The target is ribosomal protein L7Ae from Bacillota.

Target sequence: MNRLLSTISLTKRAGKLLMGFDQVKDAVLKGEAEIVLTASDLSEKSRKGMDLICEAENIESFTLPISMDEFAYEIGKRTGIIAVTDPGLAGKLRTMLSRETEK

Starting minibinder: SNIIEREFREFLEKQPPEYKVPLILIYLNLEDLIDLGRPDEKTLKKLAEAKKLVPKESFEQVANIFIEFADEKGREIVKEAVRIVNQ

Computed backbone of the complex, before any changes:
């Protein structure tokens, strides 16, 4: 859990993190997003909207066990939707998320 | 742990933007090696690939953060990884 948040924070410091529904949508449509990560308490409307976009563009999206408040504390913006634009960092996050989904 | 991460974050802030991604990948792969407890071949390959994208001194500085602050087992694994990727 701490490693997942820490890696997201490092991704932001490298300039490879997009935050917010509109930025992430634009990146997915442009082919710039490698993965999409959503907060546990993202509204159903926003989740459905982003899931449709990600499905249409074949972009993986993951629901994190992290609230919008925890995002705000760690990355400085209260949002339920972020995207990673770097393939290497996205790969590391996929691996961490595989471990987290084991319960 | 927290000390290693804090030292790495301070180091990273001073680095040119073009090196930040590969330096983060170096940091994460070194953490993976410590977590695995062995010189995993796939992880070493990714470490070596990222190393090629940064100045030698920058790679050494990241490795030295781990060598200084990790426990004895972690330090041994990092030293072995550095030896392998510098061959």
């Amino acid at each position: 859990m701490n490693r997942l948040l820490s890696t997201i924070s490092l991704t932001k410091r490298a300039g490879k993190l997009l935050m917010g529904f509109d930025q992430v949508k634009d990146a997915v449509l442009k082919g710039e997003a490698e993965i999409v990560l959503t907060a546990s308490d993202l509204s159903e409307k926003s989740r459905k909207g982003m899931d449709l976009i990600c499905e249409a563009e074949n972009i993986e999206s993951f629901t994190l066990p992290i609230s919008m408040d925890e995002f705000a504390y760690e990355i400085g913006k209260r949002t339920g939707i972020i995207a990673v634009t770097d393939p290497g960092l996205a790969g590391k996050l996929r691996t961490m998320l595989s471990r987290e989904t084991e319960k | 742990s927290n000390i290693i991460e804090r030292e790495f974050r301070e180091f990273l802030e001073k680095q040119p933007p073009e090196y930040k991604v590969p330096l983060i990948l170096i940091y994460l792969n070194l953490e993976d090696l410590i977590d695995l407890g062995r010189p995993d071949e796939k992880t070493l390959k990714k470490l070596a690939e990222a190393k090629k994208l940064v100045p030698k001194e920058s790679f050494e500085q990241v490795a030295n953060i781990f060598i200084e602050f990790a426990d004895e087992k972690g330090r041994e694994i990092v030293k072995e990884a550095v030896r392998i990727v510098n061959q």

All structures and binding changes here are a computational model's predictions, not laboratory observations.

## Leu25Asn

The starting design is our first reference, the design each mutant has to beat. Its Leu25, on helix 2, rests against the target's Gly88 and Leu89. Does Leu25Asn weaken or strengthen the predicted grip?

It weakens it greatly. Asn25 only grazes those residues and the target's Lys92, and the binder's Arg9 loses contact with target Leu10. A small polar amide is probably poor cover for this nonpolar patch.

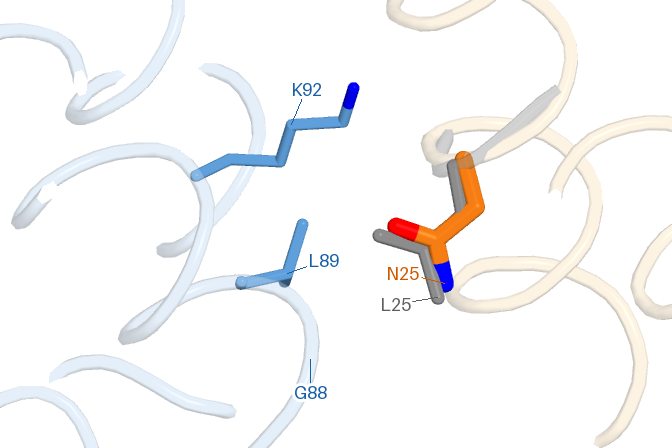
Leu25Asn beside target Gly88, Leu89 and Lys92, with the old side chain in gray, the new one in orange and target residues in blue. Throughout, dashed lines are the polar contacts of just the one model drawn; a bond that most other predictions lack is treated as absent in the text.

## Leu28Tyr

Further along helix 2, Leu28 leans on the target's Lys92 and makes a backbone hydrogen bond to its Arg3. Is Leu28Tyr a good idea or a bad one?

A bad one: predicted binding drops sharply. Tyr28 hydrogen-bonds to the target's Thr7 and reaches its Leu10, Lys92 and Met96, but the Arg3 bond goes, as does the contact between binder Tyr27 and target Leu10. The ring may gain its contacts at the expense of the helix's fit.

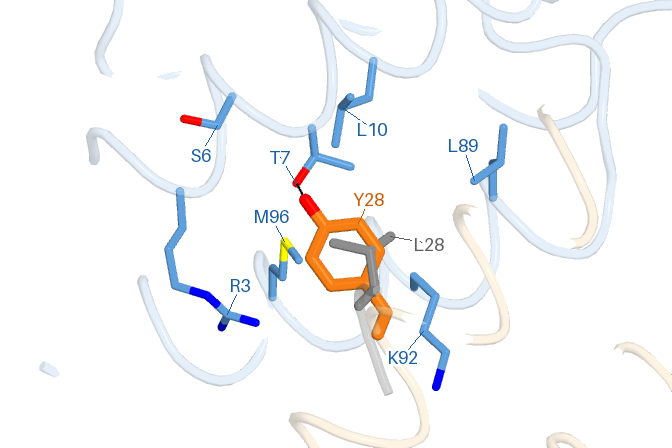
Leu28Tyr among target Arg3, Thr7, Leu10, Lys92 and Met96.

## Glu57Ser/Lys79Glu

The binder's Glu57, on helix 4, and Lys79, on helix 5, have no lasting contact with the target. Is Glu57Ser/Lys79Glu an upgrade or a downgrade?

Neither; the model sees a sideways move. The new residues also stay clear of the target, which likely explains the lack of effect. The reference stands.

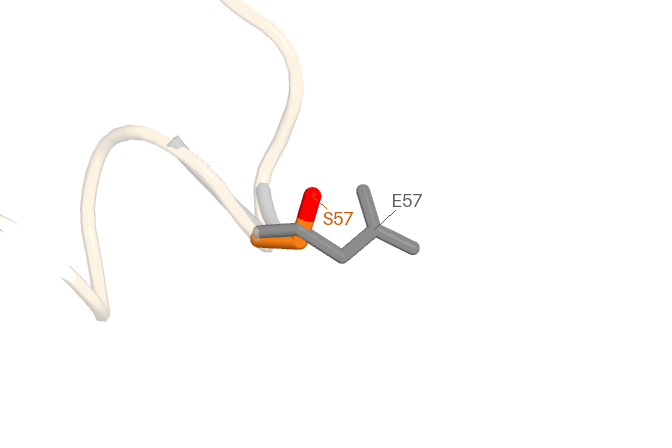
Glu57Ser, with no target residue near enough to draw.

## Asp35Tyr

Asp35, on the binder's helix 2, just brushes the target's Arg3. Should we worry that Asp35Tyr will wreck binding?

No, it is predicted to enhance it, and this mutant becomes the reference. Tyr35 makes only glancing contact with the target's Lys103, so the contacts offer no clear explanation for the gain.

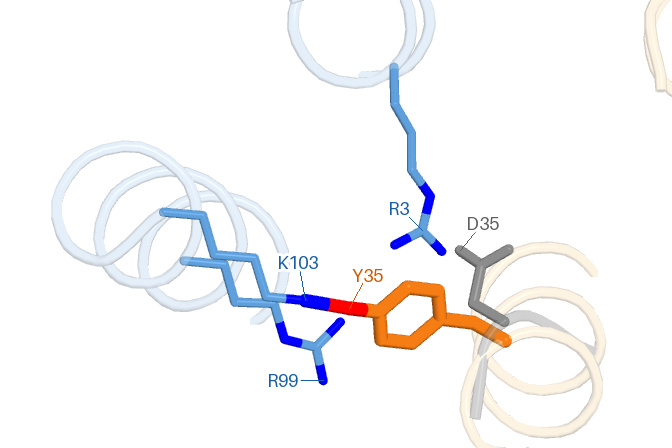
Asp35Tyr near target Arg3, Arg99 and Lys103.

## Val21Phe

Val21, early in helix 2, nestles against the target's Lys16, Asp86 and Leu89. If we only have budget for mutants that improve binding, does Val21Phe qualify?

It doesn't; predicted binding falls steeply, and the model cannot place the binder with confidence. A bulky ring with no polar atoms may be hard to accommodate in this partly charged spot, though no reliable structure backs that up.

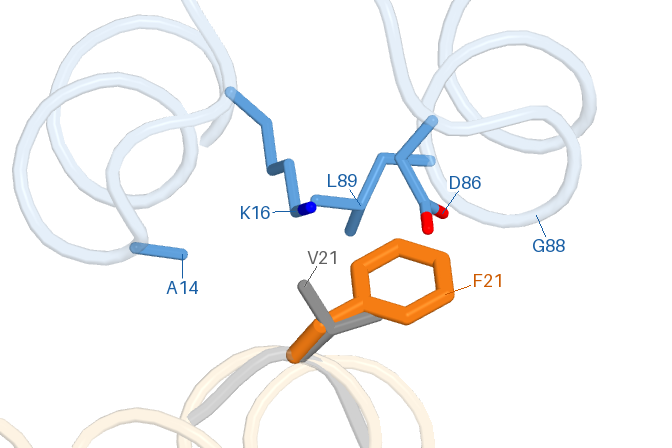
Val21Phe laid onto the earlier design's pose, near target Lys16, Asp86 and Leu89.

## Leu28Gln

The reference still has Leu28 against the target's Lys92, with its backbone bonded to target Arg3. Is Leu28Gln enhancing, neutral or detrimental?

Strongly detrimental, by prediction. Gln28 keeps the Lys92 contact and, like tyrosine, hydrogen-bonds to the target's Thr7 while losing the Arg3 bond. That new polar link apparently cannot make up for leucine's shape and nonpolar surface.

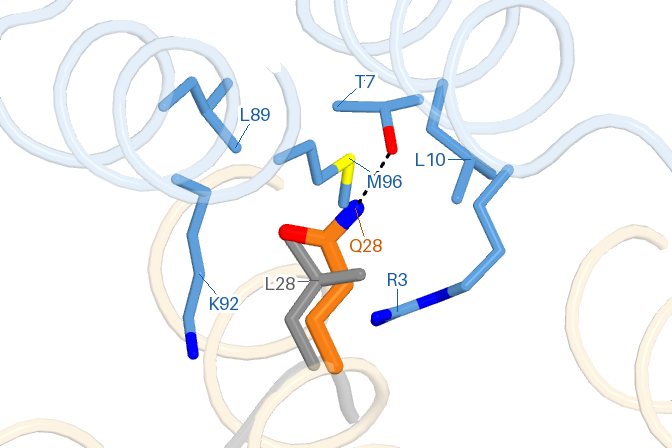
Leu28Gln with target Arg3, Thr7 and Lys92.

## Val21His/Asn29Glu

The binder's Val21 touches target Lys16, Asp86 and Leu89, while its Asn29, also on helix 2, hydrogen-bonds to target Lys92. Does Val21His/Asn29Glu loosen or tighten the grip?

Neither: the computed grip is essentially unchanged, and the reference stays. His21 hydrogen-bonds to the target's Asp86 and lies against its Ala14 and Lys16, while Glu29 forms a salt bridge with its Lys92. Other contacts shift, with binder Ile24 leaving target Leu89 for Arg13 and Ala14, and binder Phe8 and Lys20 losing their partners. Polar gains may offset lost packing, but the two substitutions cannot be judged separately.

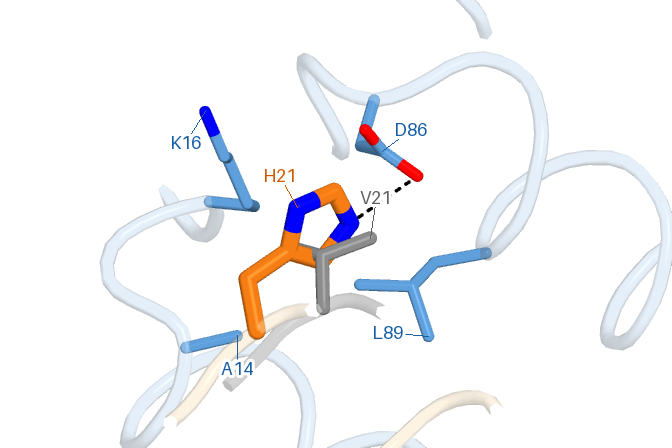
Val21His beside target Ala14, Lys16, Asp86 and Leu89.

## Leu28Trp

Back to the binder's Leu28, with its contacts to target Lys92 and Arg3. Good idea or bad idea to try Leu28Trp?

Bad idea; predicted affinity plunges, and no trustworthy binding arrangement emerges. Tryptophan is hydrophobic but much bigger than leucine, which suggests that this site is particular about shape as well as polarity.

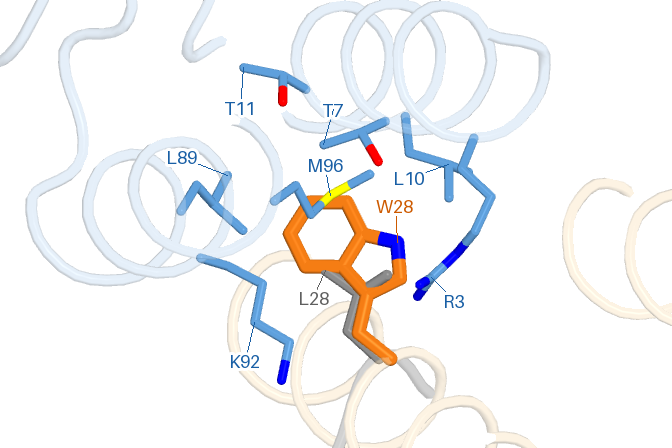
Leu28Trp among target Arg3, Thr7, Leu10, Leu89, Lys92 and Met96.

## Asn29Pro

The binder's Asn29 hydrogen-bonds to the target's Lys92 from within helix 2. Is Asn29Pro an upgrade or a downgrade?

A large predicted downgrade, leaving the model unsure where the binder sits. Proline has no side-chain partner to offer lysine and lacks the backbone NH that a helix relies on, so it probably distorts the main binding helix.

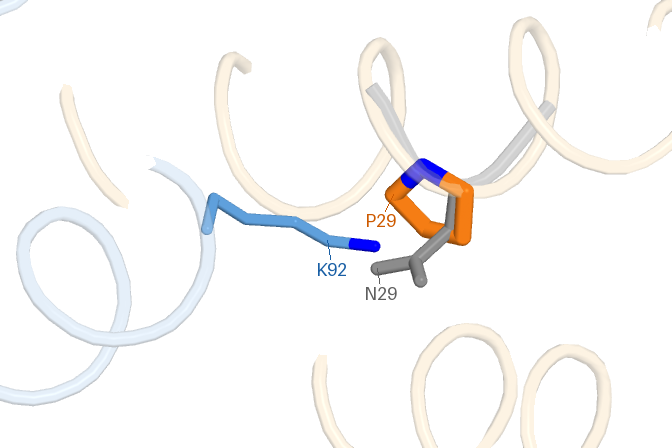
Asn29Pro laid onto the earlier design's pose, beside target Lys92.

## Glu31Lys/Tyr35Asp

On helix 2, Glu31 forms a salt bridge with the target's Arg3, and Tyr35 skims its Lys103. Is there reason to fear Glu31Lys/Tyr35Asp?

No, binding is expected to improve, and this is the new reference. Asp35 takes over the salt bridge to target Arg3, while Lys31 lies against that arginine despite their like charges. The binder gives up Leu28's backbone bond to Arg3 and a salt bridge from Asp32 to target Arg99.

Because position 35 is back to its original residue, the reference now differs from the start only by Glu31Lys. Thinning a cluster of acids may let Asp35 pair better with the target's Arg3, although this step alone cannot separate the two substitutions.

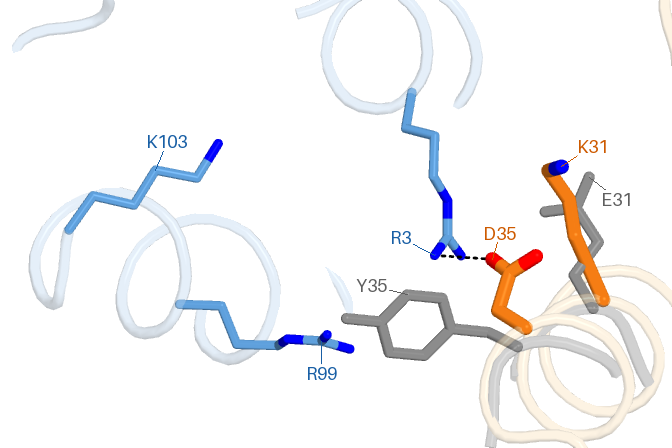
Glu31Lys/Tyr35Asp near target Arg3, Arg99 and Lys103.

## Leu12Val/Asp35Trp

Leu12, on helix 1, lightly touches the target's Leu10 and Arg13, and Asp35 now pairs with its Arg3. On a budget reserved for improvements, does Leu12Val/Asp35Trp make the cut?

It doesn't; modelled binding goes far down. Val12 has no persistent target contact, Trp35 merely grazes target Arg99, and binder Lys31 comes away from target Arg3. Losing the salt bridge may matter more with lysine at 31, but valine, a weaker helix former than leucine, could also be responsible.

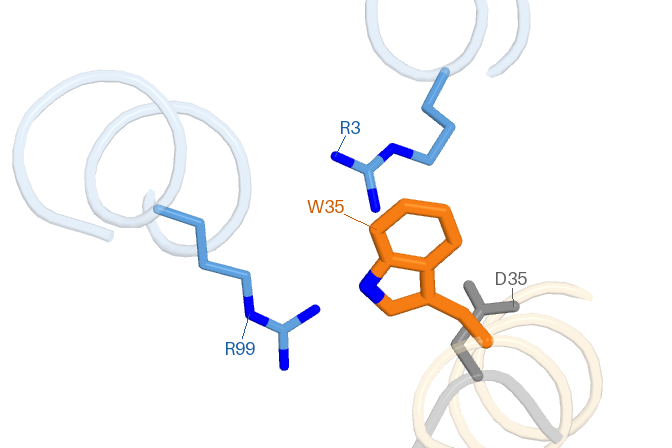
Asp35Trp near target Arg3 and Arg99.

## Leu28Ala/Asn29Ile

The binder's Leu28 and Asn29 both engage the target's Lys92, one through packing and the other through a hydrogen bond. How should we classify Leu28Ala/Asn29Ile: enhancing, neutral or detrimental?

Severely detrimental in the model, which finds no dependable placement for the binder. Alanine removes most of leucine's surface, and isoleucine's side chain cannot hydrogen-bond. Either change, or both, could account for the loss.

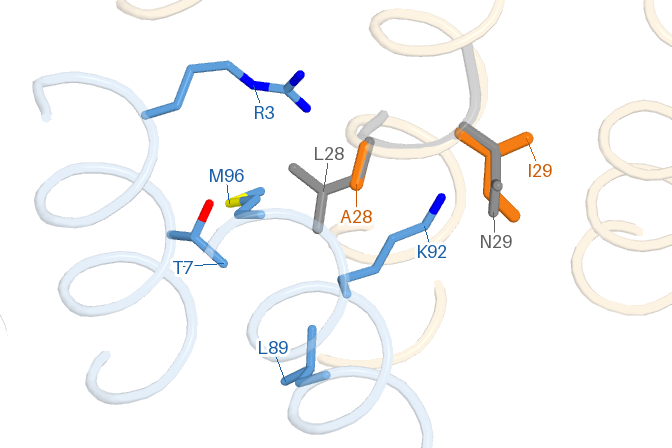
Leu28Ala/Asn29Ile laid onto the earlier design's pose, near target Thr7, Leu89, Lys92 and Met96.

## Leu25Glu

The binder's Leu25 still covers the target's Gly88 and Leu89. Does Leu25Glu strengthen or weaken its hold?

It weakens the predicted hold considerably. Glu25 loses that packing and brings a negative charge close to the target's Asp86. Repulsion probably compounds the cost of putting a polar group on a nonpolar patch.

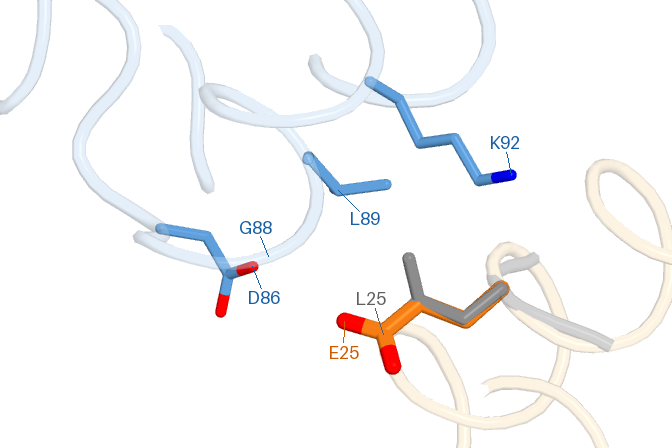
Leu25Glu beside target Asp86, Gly88, Leu89 and Lys92.

## Ile24His

Ile24, on helix 2, sits against the target's Leu10 and Leu89. Would Ile24His be a good move or a bad one?

A bad one; computed binding drops heavily, and the binder's position becomes uncertain. Isoleucine suits a site between two leucines, whereas histidine's flat, polar ring likely fits poorly and is costly to bury.

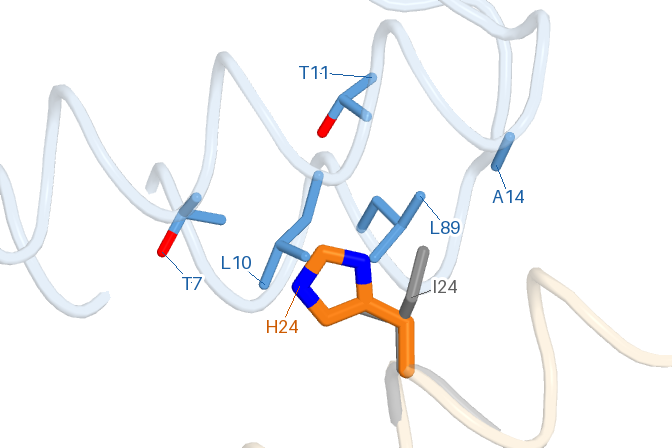
Ile24His laid onto the earlier design's pose, near target Leu10, Ala14 and Leu89.

## Lys20Tyr

Lys20, near the start of helix 2, rests on the target's Ala14. Is Lys20Tyr a step up or a step down?

A predicted step up, and it becomes the reference. Tyr20 keeps the Ala14 contact and both lies against and hydrogen-bonds to the target's Arg13. On helix 1, Glu13 settles closer against that arginine. Binder Arg9 moves away from it and gains a hydrogen bond to the backbone of target Ser6, though it loses a salt bridge to target Glu74.

Tyrosine plausibly suits this spot because it offers arginine a broad ring and a polar hydroxyl, while removing a nearby positive charge.

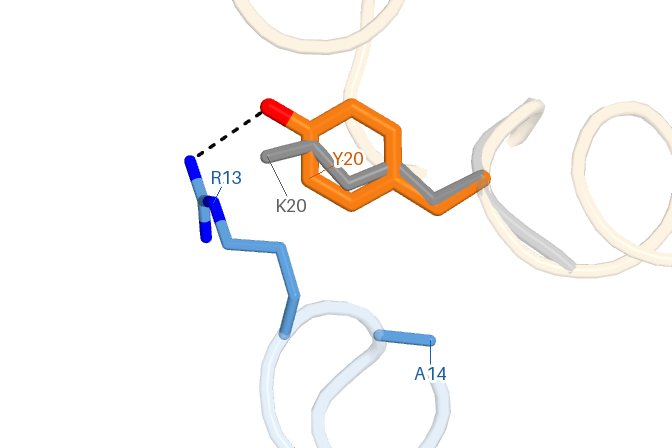
Lys20Tyr with target Arg13 and Ala14.

## Glu13Ala

The binder's Glu13 lies along the target's Arg13 and forms a salt bridge with it. Should we be worried about Glu13Ala?

No, it seems to leave predicted binding alone, and the reference is kept. Ala13 hardly reaches the arginine, and binder Val21 loses contact with target Leu89. The salt bridge may be worth little because water competes for both charges, or because Tyr20 already engages the arginine.

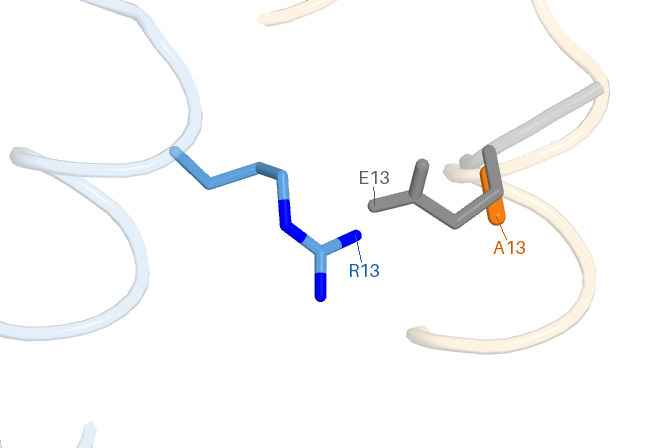
Glu13Ala beside target Arg13.

## Leu25Ile

We return to Leu25 and its contacts with the target's Gly88 and Leu89. If only improvements earn a place in the budget, does Leu25Ile get one?

It doesn't; predicted binding is flat, so leucine stays. Ile25 still sits on target Gly88, though no longer on Leu89. Keeping a nonpolar side chain of similar size appears to matter more here than its exact branching.

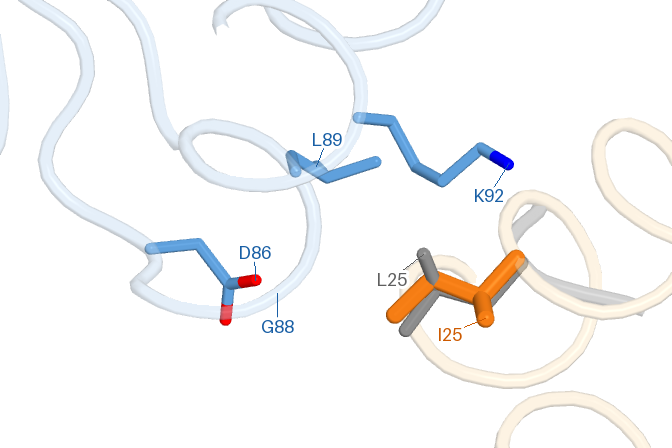
Leu25Ile near target Asp86, Gly88, Leu89 and Lys92.

## Leu25Asn with Tyr20 and Lys31

The reference now carries Tyr20 and Lys31, with Leu25 still against the target's Gly88 and Leu89. In this setting, is Leu25Asn enhancing, neutral or detrimental?

Again, it is predicted to be highly detrimental. Asn25 makes only faint contact with target Asp86, Gly88, Leu89 and Lys92, and binder Val21 slips off target Leu89. The gains elsewhere apparently cannot replace nonpolar cover here.

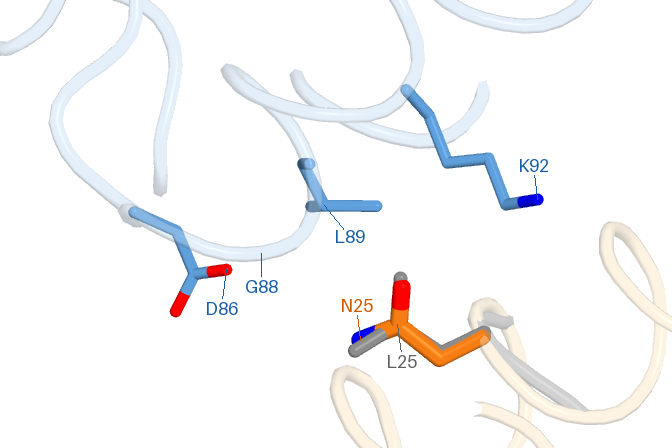
Leu25Asn near target Asp86, Gly88, Leu89 and Lys92.

## What this target wants

The best design is the starting minibinder with Lys20Tyr/Glu31Lys. It is predicted to bind far better than the start, and the model is confident in its interface.

Final sequence: SNIIEREFREFLEKQPPEYYVPLILIYLNLKDLIDLGRPDEKTLKKLAEAKKLVPKESFEQVANIFIEFADEKGREIVKEAVRIVNQ

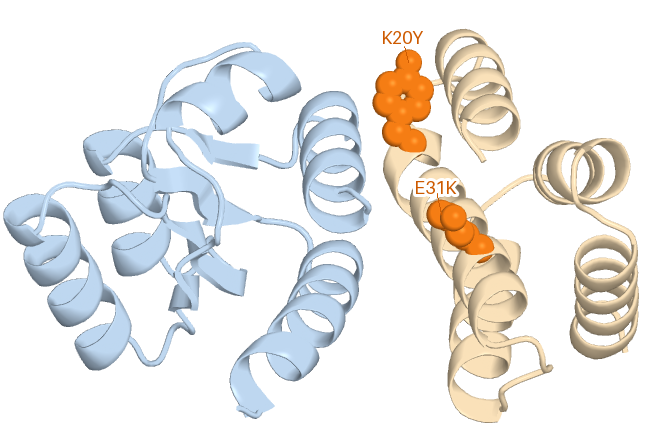
The final complex, with the target in pale blue, the binder in pale orange and side chains that differ from the start as orange spheres.

The predictions favor a nonpolar core on the binder's helix 2: Ile24 against target Leu10 and Leu89, leucine or isoleucine at 25 over target Gly88, and Leu28 against target Lys92. Val21 borders this core, where histidine is tolerated alongside Asn29Glu but phenylalanine is not.

Around the core, they favor partners for the target's basic residues: Tyr20 for Arg13, a polar residue such as Asn29 for Lys92, and Asp32 and Asp35 for Arg3. Charge matching is an incomplete guide, since the favored design has lysine at 31, right beside the target's Arg3. Helix 1 adds hydrogen bonds from Glu5 and Arg9 to target Ser6 and Ser9, while its Glu13 salt bridge appears dispensable.

The predictions argue against polar side chains at binder positions 24, 25 and 28, large rings at 28 and proline at 29, even when a substitution brings a new hydrogen bond.